A histidine just inside the N-terminus marks one edge of this site on a bacterial ADP-ribosylglycohydrolase. From there the site runs along short, valine-rich strands and a loop holding proline and cysteine, with charged side chains at its rim. The binder is a nanobody, numbered sequentially along its chain rather than by an antibody scheme. Every structure here is a model, and every effect on binding is a computed judgement of the interface, not a measurement.

Target sequence: MSHVCPICAVVLEPMPRYPRYVCENCATRAVTAEGRPLVFGNEGLSGGFIAQYADTGEPYDSHACWIDGIPCHADEHRFGGIVIEVLA

Starting nanobody: EVQLVESGGGLVQPGGSLRLSCAASGGTDDFFIMGWFRQAPGKEREFVAAINTYNGNTAYADSVKGRFTISADNSKNTAYLQMNSLKPEDTAVYYCAKIDLDDDYDWGQGTLVTVSS

Folding the sequences together gives this model.
Amino acid sequence: MSHVCPICAVVLEPMPRYPRYVCENCATRAVTAEGRPLVFGNEGLSGGFIAQYADTGEPYDSHACWIDGIPCHADEHRFGGIVIEVLA
Amino acid sequence: EVQLVESGGGLVQPGGSLRLSCAASGGTDDFFIMGWFRQAPGKEREFVAAINTYNGNTAYADSVKGRFTISADNSKNTAYLQMNSLKPEDTAVYYCAKIDLDDDYDWGQGTLVTVSS
């Protein structure tokens, strides 16, 4: 069956490894619990997870984020990039 | 067990309107997506519209944007599909689905919509 974004309900290709993943558009709206915007990325060739406050560039030492008030977990994708999933 | 009951299908002329309802019962989830899918004869089941019942976000297939509106009444555990400006190509059996966070679908039995002169 199709995967639907658990935030905005758009249809996506299923990723069995990441069954609760959010679409790219929703991922751009991730914030802290206090509502501060976040950006995520990979650190280098060997991978790695980086989160930063979007407004200041300061490190955000957590994987936790919120999209439309829904708690999520951001992490690196197995094949590179970032995946955000709604917490089960 | 989750049970979904669709209603509101019928025969309508081109340009007409119908409102489908999908009442959910038996579930206890606080977070889920309600969707409408349709299957025309000889075709695969296709997505029509979905609503996130927690935040109200909606998504639509391109073929129905601007003509169909999905909504939900959480106090009644019911999703609605308002179908306006109906065309013969909208003829299908319409299925309601409840979609949980693990992409597990619970389906209704379907309601037939026929758009014909």

In the starting model, CDR1 lies against target P6 and I70, CDR2 hydrogen-bonds to the backbone of P6 and I7, and CDR3 reaches M1 through V4, R20 and V86. This design is the first lead, and each trial mutates whichever design is the current lead.

Trial 1. Following Y105K, the binder is predicted to bind less tightly. In CDR3, Y105 rests against target M1 and hydrogen-bonds to the S2 backbone. With lysine, the model cannot place the binder reliably, perhaps because a flexible, charged chain is a poor substitute for a ring beside methionine.

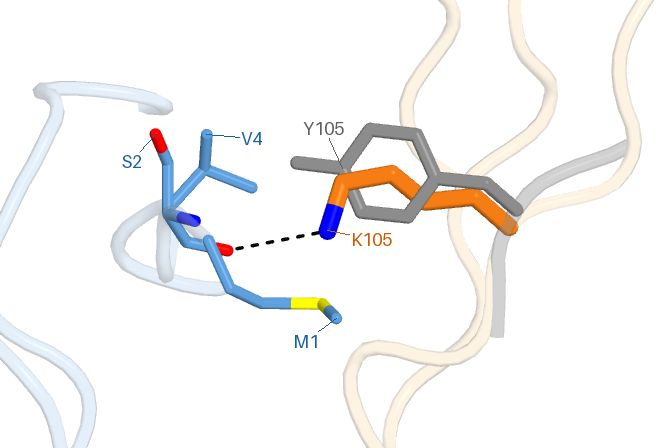
Y105K beside target M1, S2 and V4, with the old side chain gray, the new one orange and target residues blue. Here and below, any dashes link polar atoms that lie close in one sampled model; some don't hold up in repeat predictions, and the text doesn't count them.

Trial 2. I'd call T58S/D103G a predicted loser for binding. T58 in CDR2 only grazes target C8, whereas D103 in CDR3 lies against H3 and hydrogen-bonds to it. The variant has no dependable pose. Losing the side chain at 103 is the likelier cause, though neither mutation is tested alone.

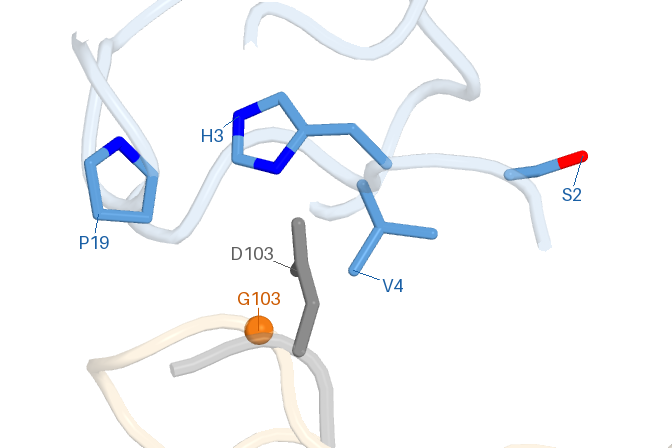
D103G near target S2, H3, V4 and P19.

Trial 3. For this binder, D103N greatly helps predicted binding. Asparagine keeps the contacts with target H3 and adds hydrogen bonds to the backbone of V4 and P19. Its amide can donate to backbone carbonyls, which a carboxylate cannot, and this probably explains the gain. Nearby, binder D102 now packs against R20, while F31 loosens from P6. This becomes the current lead.

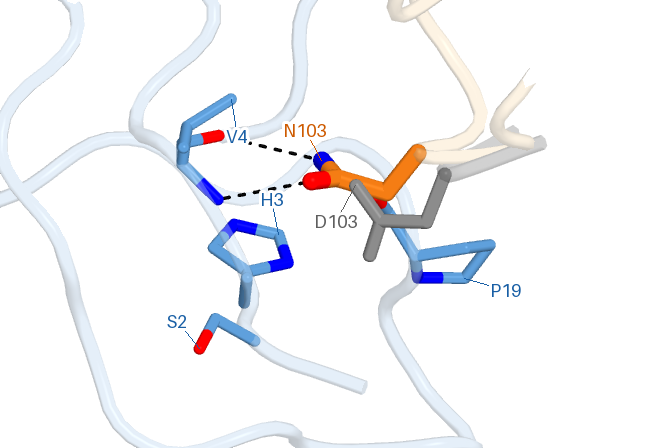
D103N with target S2, H3, V4 and P19.

Trial 4. Versus the current lead, I33M/L101I is expected to bind about equally well. In CDR1, M33 keeps target V4 and P6 but trades A9 for C5. In CDR3, I101 keeps V86 and adds R20. These hydrophobic swaps seem to rearrange the packing without improving it, and neither is kept.

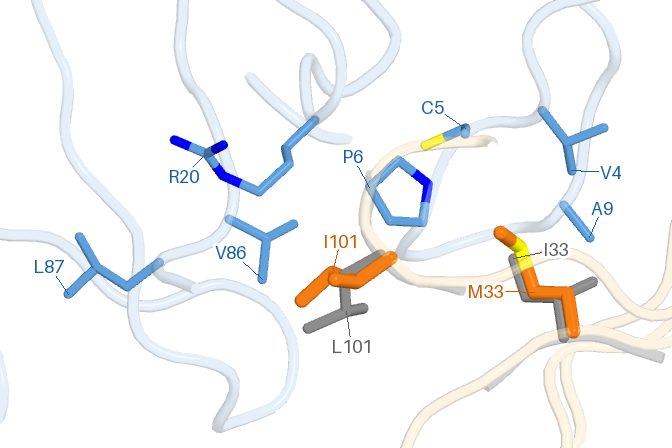
I33M/L101I among target V4, C5, P6, A9, R20 and V86.

Trial 5. The pair L101I/N103L is predicted to fall far short of the current lead. No credible pose emerges. I101 was tolerated in the previous trial, so suspicion falls on L103, whose side chain cannot form the asparagine's hydrogen bonds to target H3, V4 and P19.

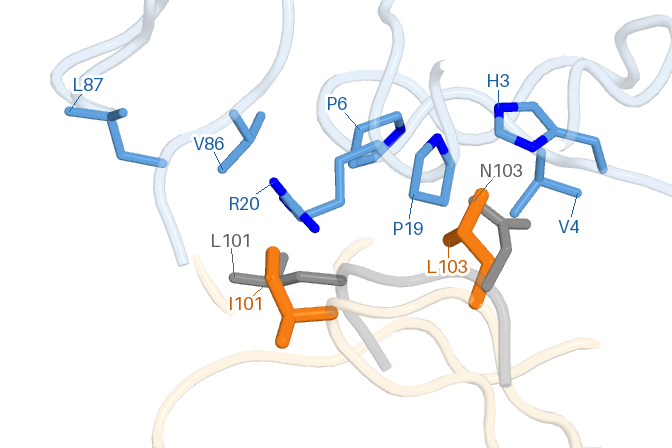
L101I/N103L near target H3, V4, P19, R20 and V86.

Trial 6. Following N103I, predicted binding is much weaker. The model again fails to settle on a pose, and this time position 103 alone is responsible. The polar groups around target H3 apparently need a partner that a hydrocarbon side chain cannot supply.

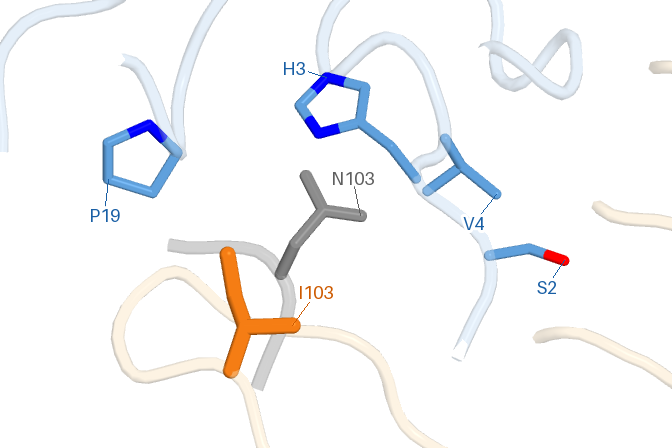
N103I laid onto the earlier design's pose, beside target S2, H3, V4 and P19.

Trial 7. I'd call T58N neutral for predicted binding. Threonine and asparagine both merely brush target C8, so this CDR2 position seems to have little at stake. T58 stays.

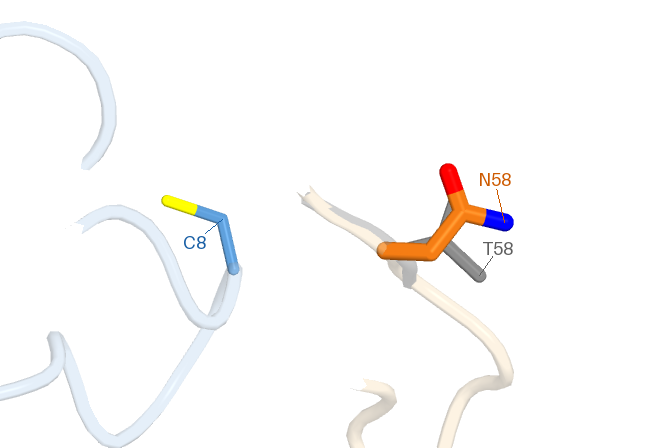
T58N next to target C8.

Trial 8. For this binder, A50P hinders modelled binding. At the base of CDR2, proline presses on target A9, which alanine hardly reached. However, binder I33 loses P6, A59 loses V10 and I99 loses V4. The rigid ring may shift the nanobody enough to cost more packing than it adds.

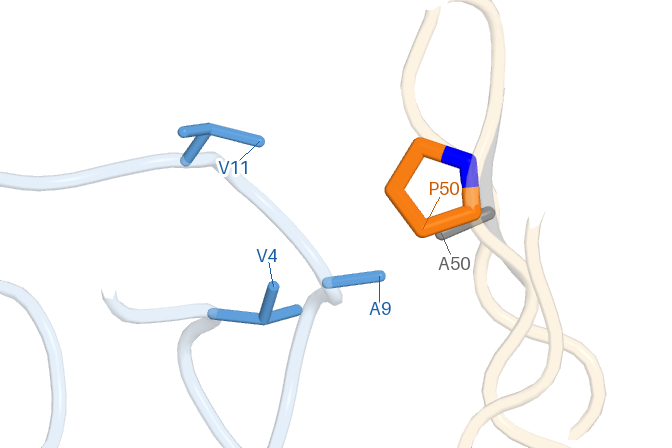
A50P with target V4, A9 and V11.

Trial 9. Versus the current lead, F31V/I99H is predicted to bind far worse. F31 only skims target P6, while I99 in CDR3 sits against V4, and the variant cannot be placed with confidence. A polar ring may suit that valine poorly, but the smaller residue at 31 could also contribute.

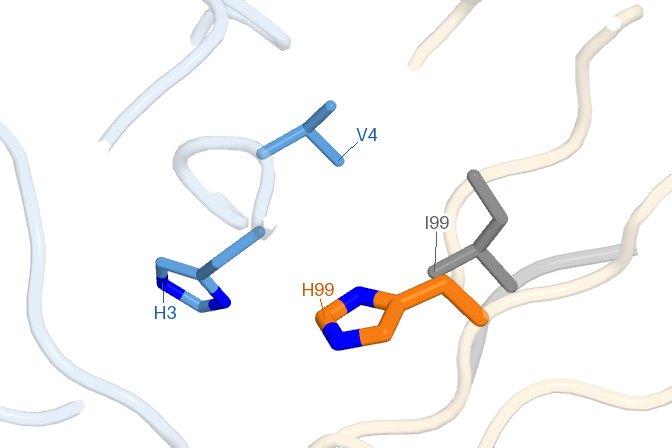
I99H near target H3 and V4.

Trial 10. The pair F31Y/L101M is predicted to outperform the current lead. Y31 now lies against target I70 and P71, and M101 reaches P6 while keeping V86. Binder N55 also gains packing and a hydrogen bond with D68, though I33 loses V4. Broader coverage of the hydrophobic surface plausibly helps, but this trial cannot divide the credit. Both mutations are carried forward.

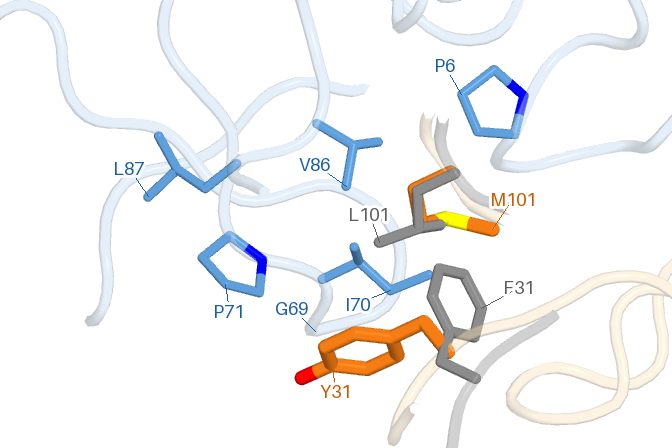
F31Y/L101M among target P6, I70, P71 and V86.

Trial 11. Following Y31V/N103E, the binder is expected to bind much less tightly. No reliable pose is found. Valine may be too short to cover target I70 and P71, and glutamate restores a negative charge at 103 while removing the amide donor. Either could be the cause.

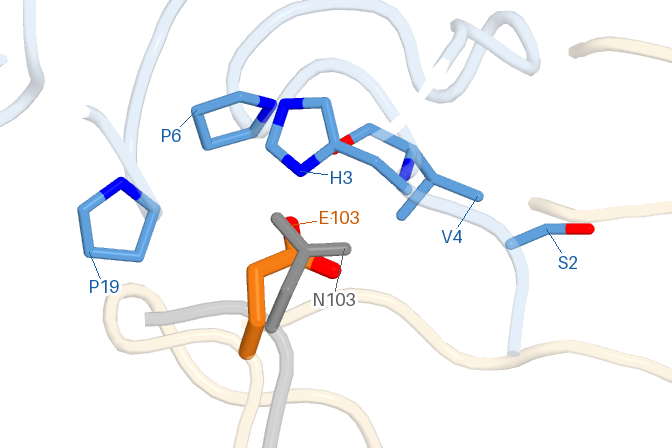
N103E beside target H3, V4, P6 and P19.

Trial 12. I'd call I51R/N57E a loser for predicted binding. Both lie in CDR2, where residue 51 remains at the fringe of target A9. N57 hydrogen-bonded to D68 and the I7 backbone; E57 keeps only the packing on C8 and brings its negative charge close to D68. Repulsion is a reasonable inference, and binder Y31 and N55 also lose packing on P71 and D68, respectively.

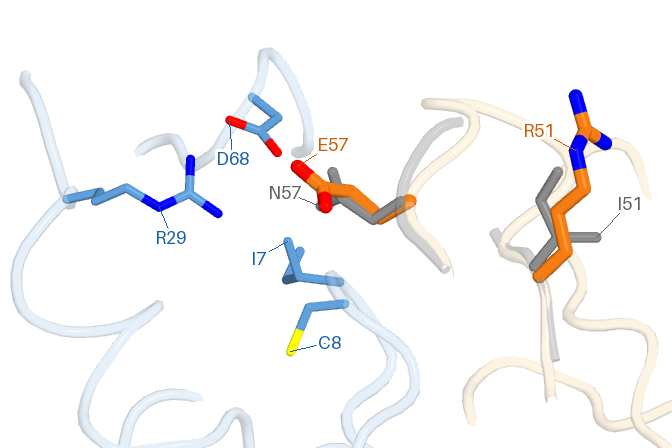
I51R/N57E with target I7, C8, R29 and D68.

Trial 13. For this binder, M101Q/N103S severely hinders computed binding. Q101 gives up methionine's packing on target P6 and V86 for glancing contacts. S103 still hydrogen-bonds to H3 and the P19 backbone, but loses the V4 bond and the packing on H3. Both positions loosen, so the blame may be shared.

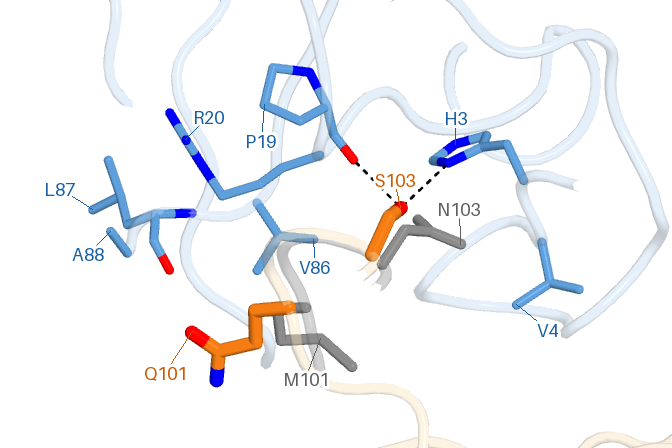
M101Q/N103S near target H3, V4, P19, R20 and V86.

Trial 14. Versus the current lead, N55Q/I99L is expected to bind far worse. N55 in CDR2 bridges target D68 and the I7 backbone, and I99 covers V4. Both mutations preserve the chemistry, yet the pose becomes uncertain. Length or branching may matter at one position or both.

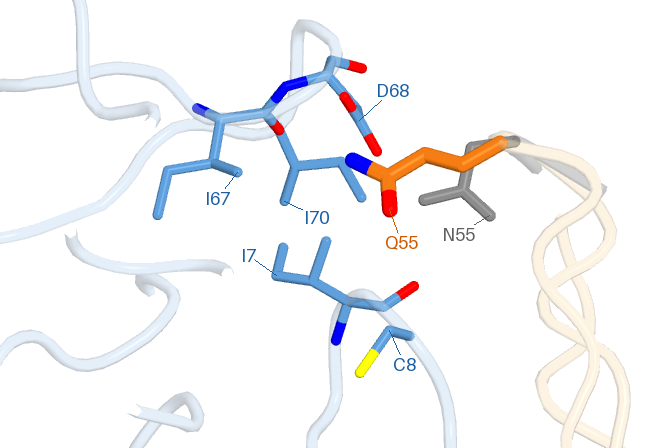
N55Q laid onto the earlier design's pose, beside target I7, C8, D68 and I70.

Trial 15. The pair Y31I/N103Q is predicted to roughly match the current lead. I31 holds target I70 but not P71. Q103 packs against H3 and V4 and keeps the V4 backbone bond, without the bonds to H3 and P19, while binder I33 regains V4. The new packing may offset those losses, and a neutral amide again appears acceptable at 103. The lead is unchanged.

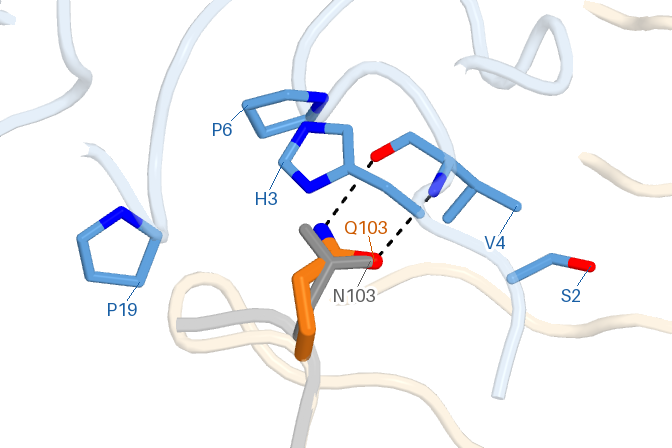
N103Q with target H3, V4, P6 and P19.

Trial 16. Following M101L, predicted binding is weaker. Leucine keeps target V86 but loses P6. Binder Y31 also slips off P71, and N55 loses its hold on D68. This reversion shows that methionine contributes in the current lead, probably because its longer, unbranched chain spans P6 and V86.

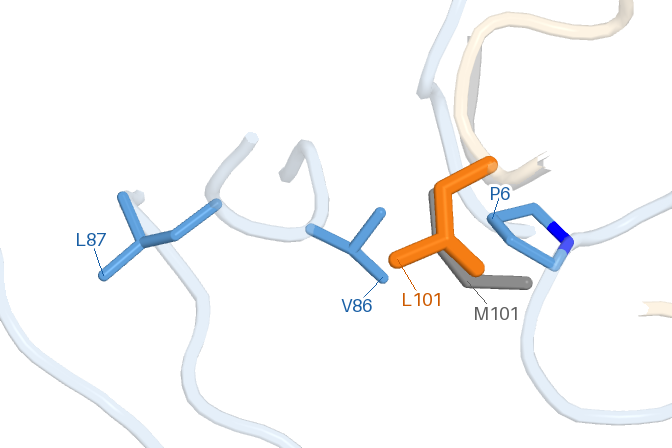
M101L among target P6, V86 and L87.

Trial 17. I'd call D102Q neutral for expected binding. Glutamine in this CDR3 position still lies against target R20 but gives up the salt bridge, which suggests that the ion pair adds little. D102 stays.

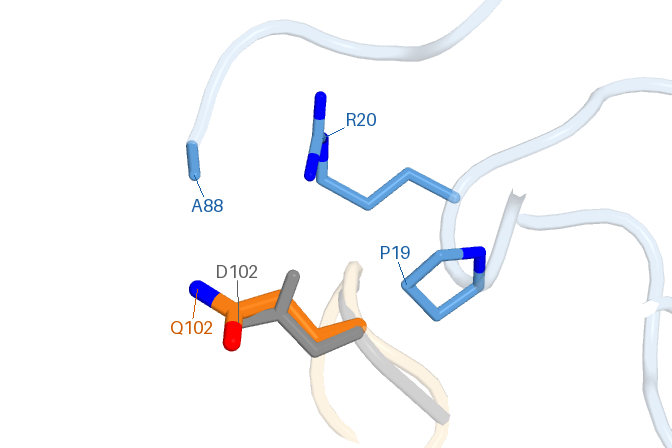
D102Q near target P19, R20 and A88.

Trial 18. For this binder, N57R/D100Y helps predicted binding. R57 loses the I7 backbone bond but keeps target C8 and forms a salt bridge with D68, despite approaching the like-charged R29. This fits the earlier setback with glutamate at 57. Position 100 in CDR3 has no lasting target contact before or after, so contacts cannot explain any share it has in the gain. The pair enters the current lead.

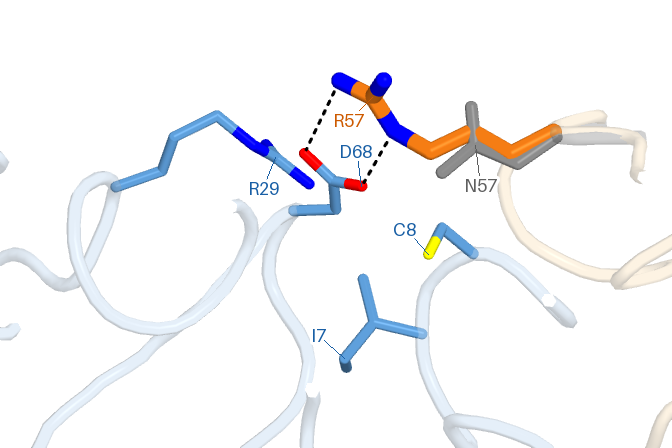
N57R with target I7, C8, R29 and D68.

Trial 19. Versus the current lead, N55Y/D102K is predicted to bind far worse. The model gives no trustworthy pose. Tyrosine is probably too bulky to reproduce the asparagine's bonds to target I7 and D68, and lysine would put a positive charge beside R20. Their effects cannot be separated.

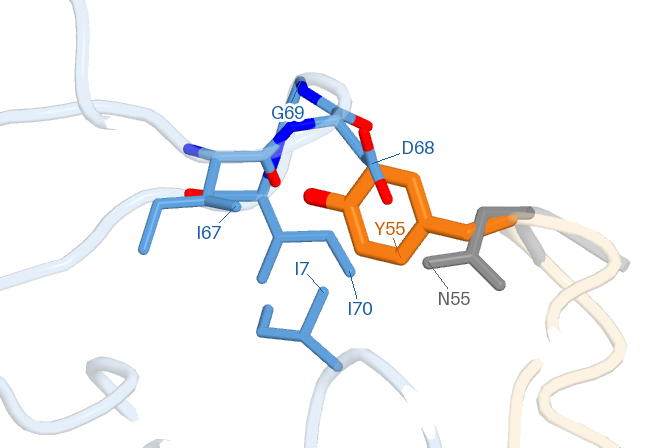
N55Y laid onto the earlier design's pose, near target I7, D68, G69 and I70.

The best design overall comes from trial 18 and carries F31Y/N57R/D100Y/L101M/D103N. Its interface is modelled with confidence, and it is predicted to bind far better than the start.

Final nanobody: EVQLVESGGGLVQPGGSLRLSCAASGGTDDYFIMGWFRQAPGKEREFVAAINTYNGRTAYADSVKGRFTISADNSKNTAYLQMNSLKPEDTAVYYCAKIYMDNDYDWGQGTLVTVSS

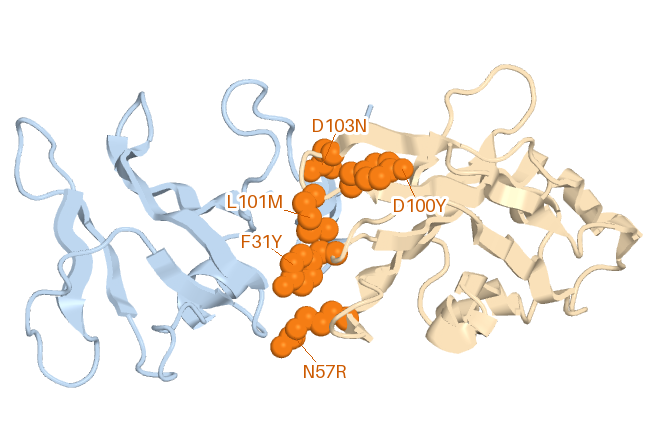
The final complex, with the target pale blue, the binder pale orange and the side chains that differ from the start as orange spheres.

For this target, the predictions favor a neutral amide at binder position 103, where asparagine engages target H3 and the backbone of V4 and P19. They favor hydrophobic cover around it: methionine at 101 across P6 and V86, isoleucine at 99 on V4, and tyrosine at 105 against M1. At 31, a sizeable side chain such as tyrosine suits I70 and P71.

In CDR2, the favored arrangement keeps N52 and N55 on the backbone of the target's P6–I7 loop and places arginine at 57 beside D68, although that arginine was only tested together with Y100. Binder I33, F47, Y54 and A59 complete the packing on P6, A9 through V11, and I70. Positions 58 and 102 tolerate a neutral amide.

The predictions argue against isoleucine at 103, lysine at 105 and proline at 50. On the weaker evidence of paired mutations, they also disfavor leucine, glutamate or very small residues at 103, valine at 31, glutamine at 101, replacements of N55 or I99, and like charges facing target D68 or R20.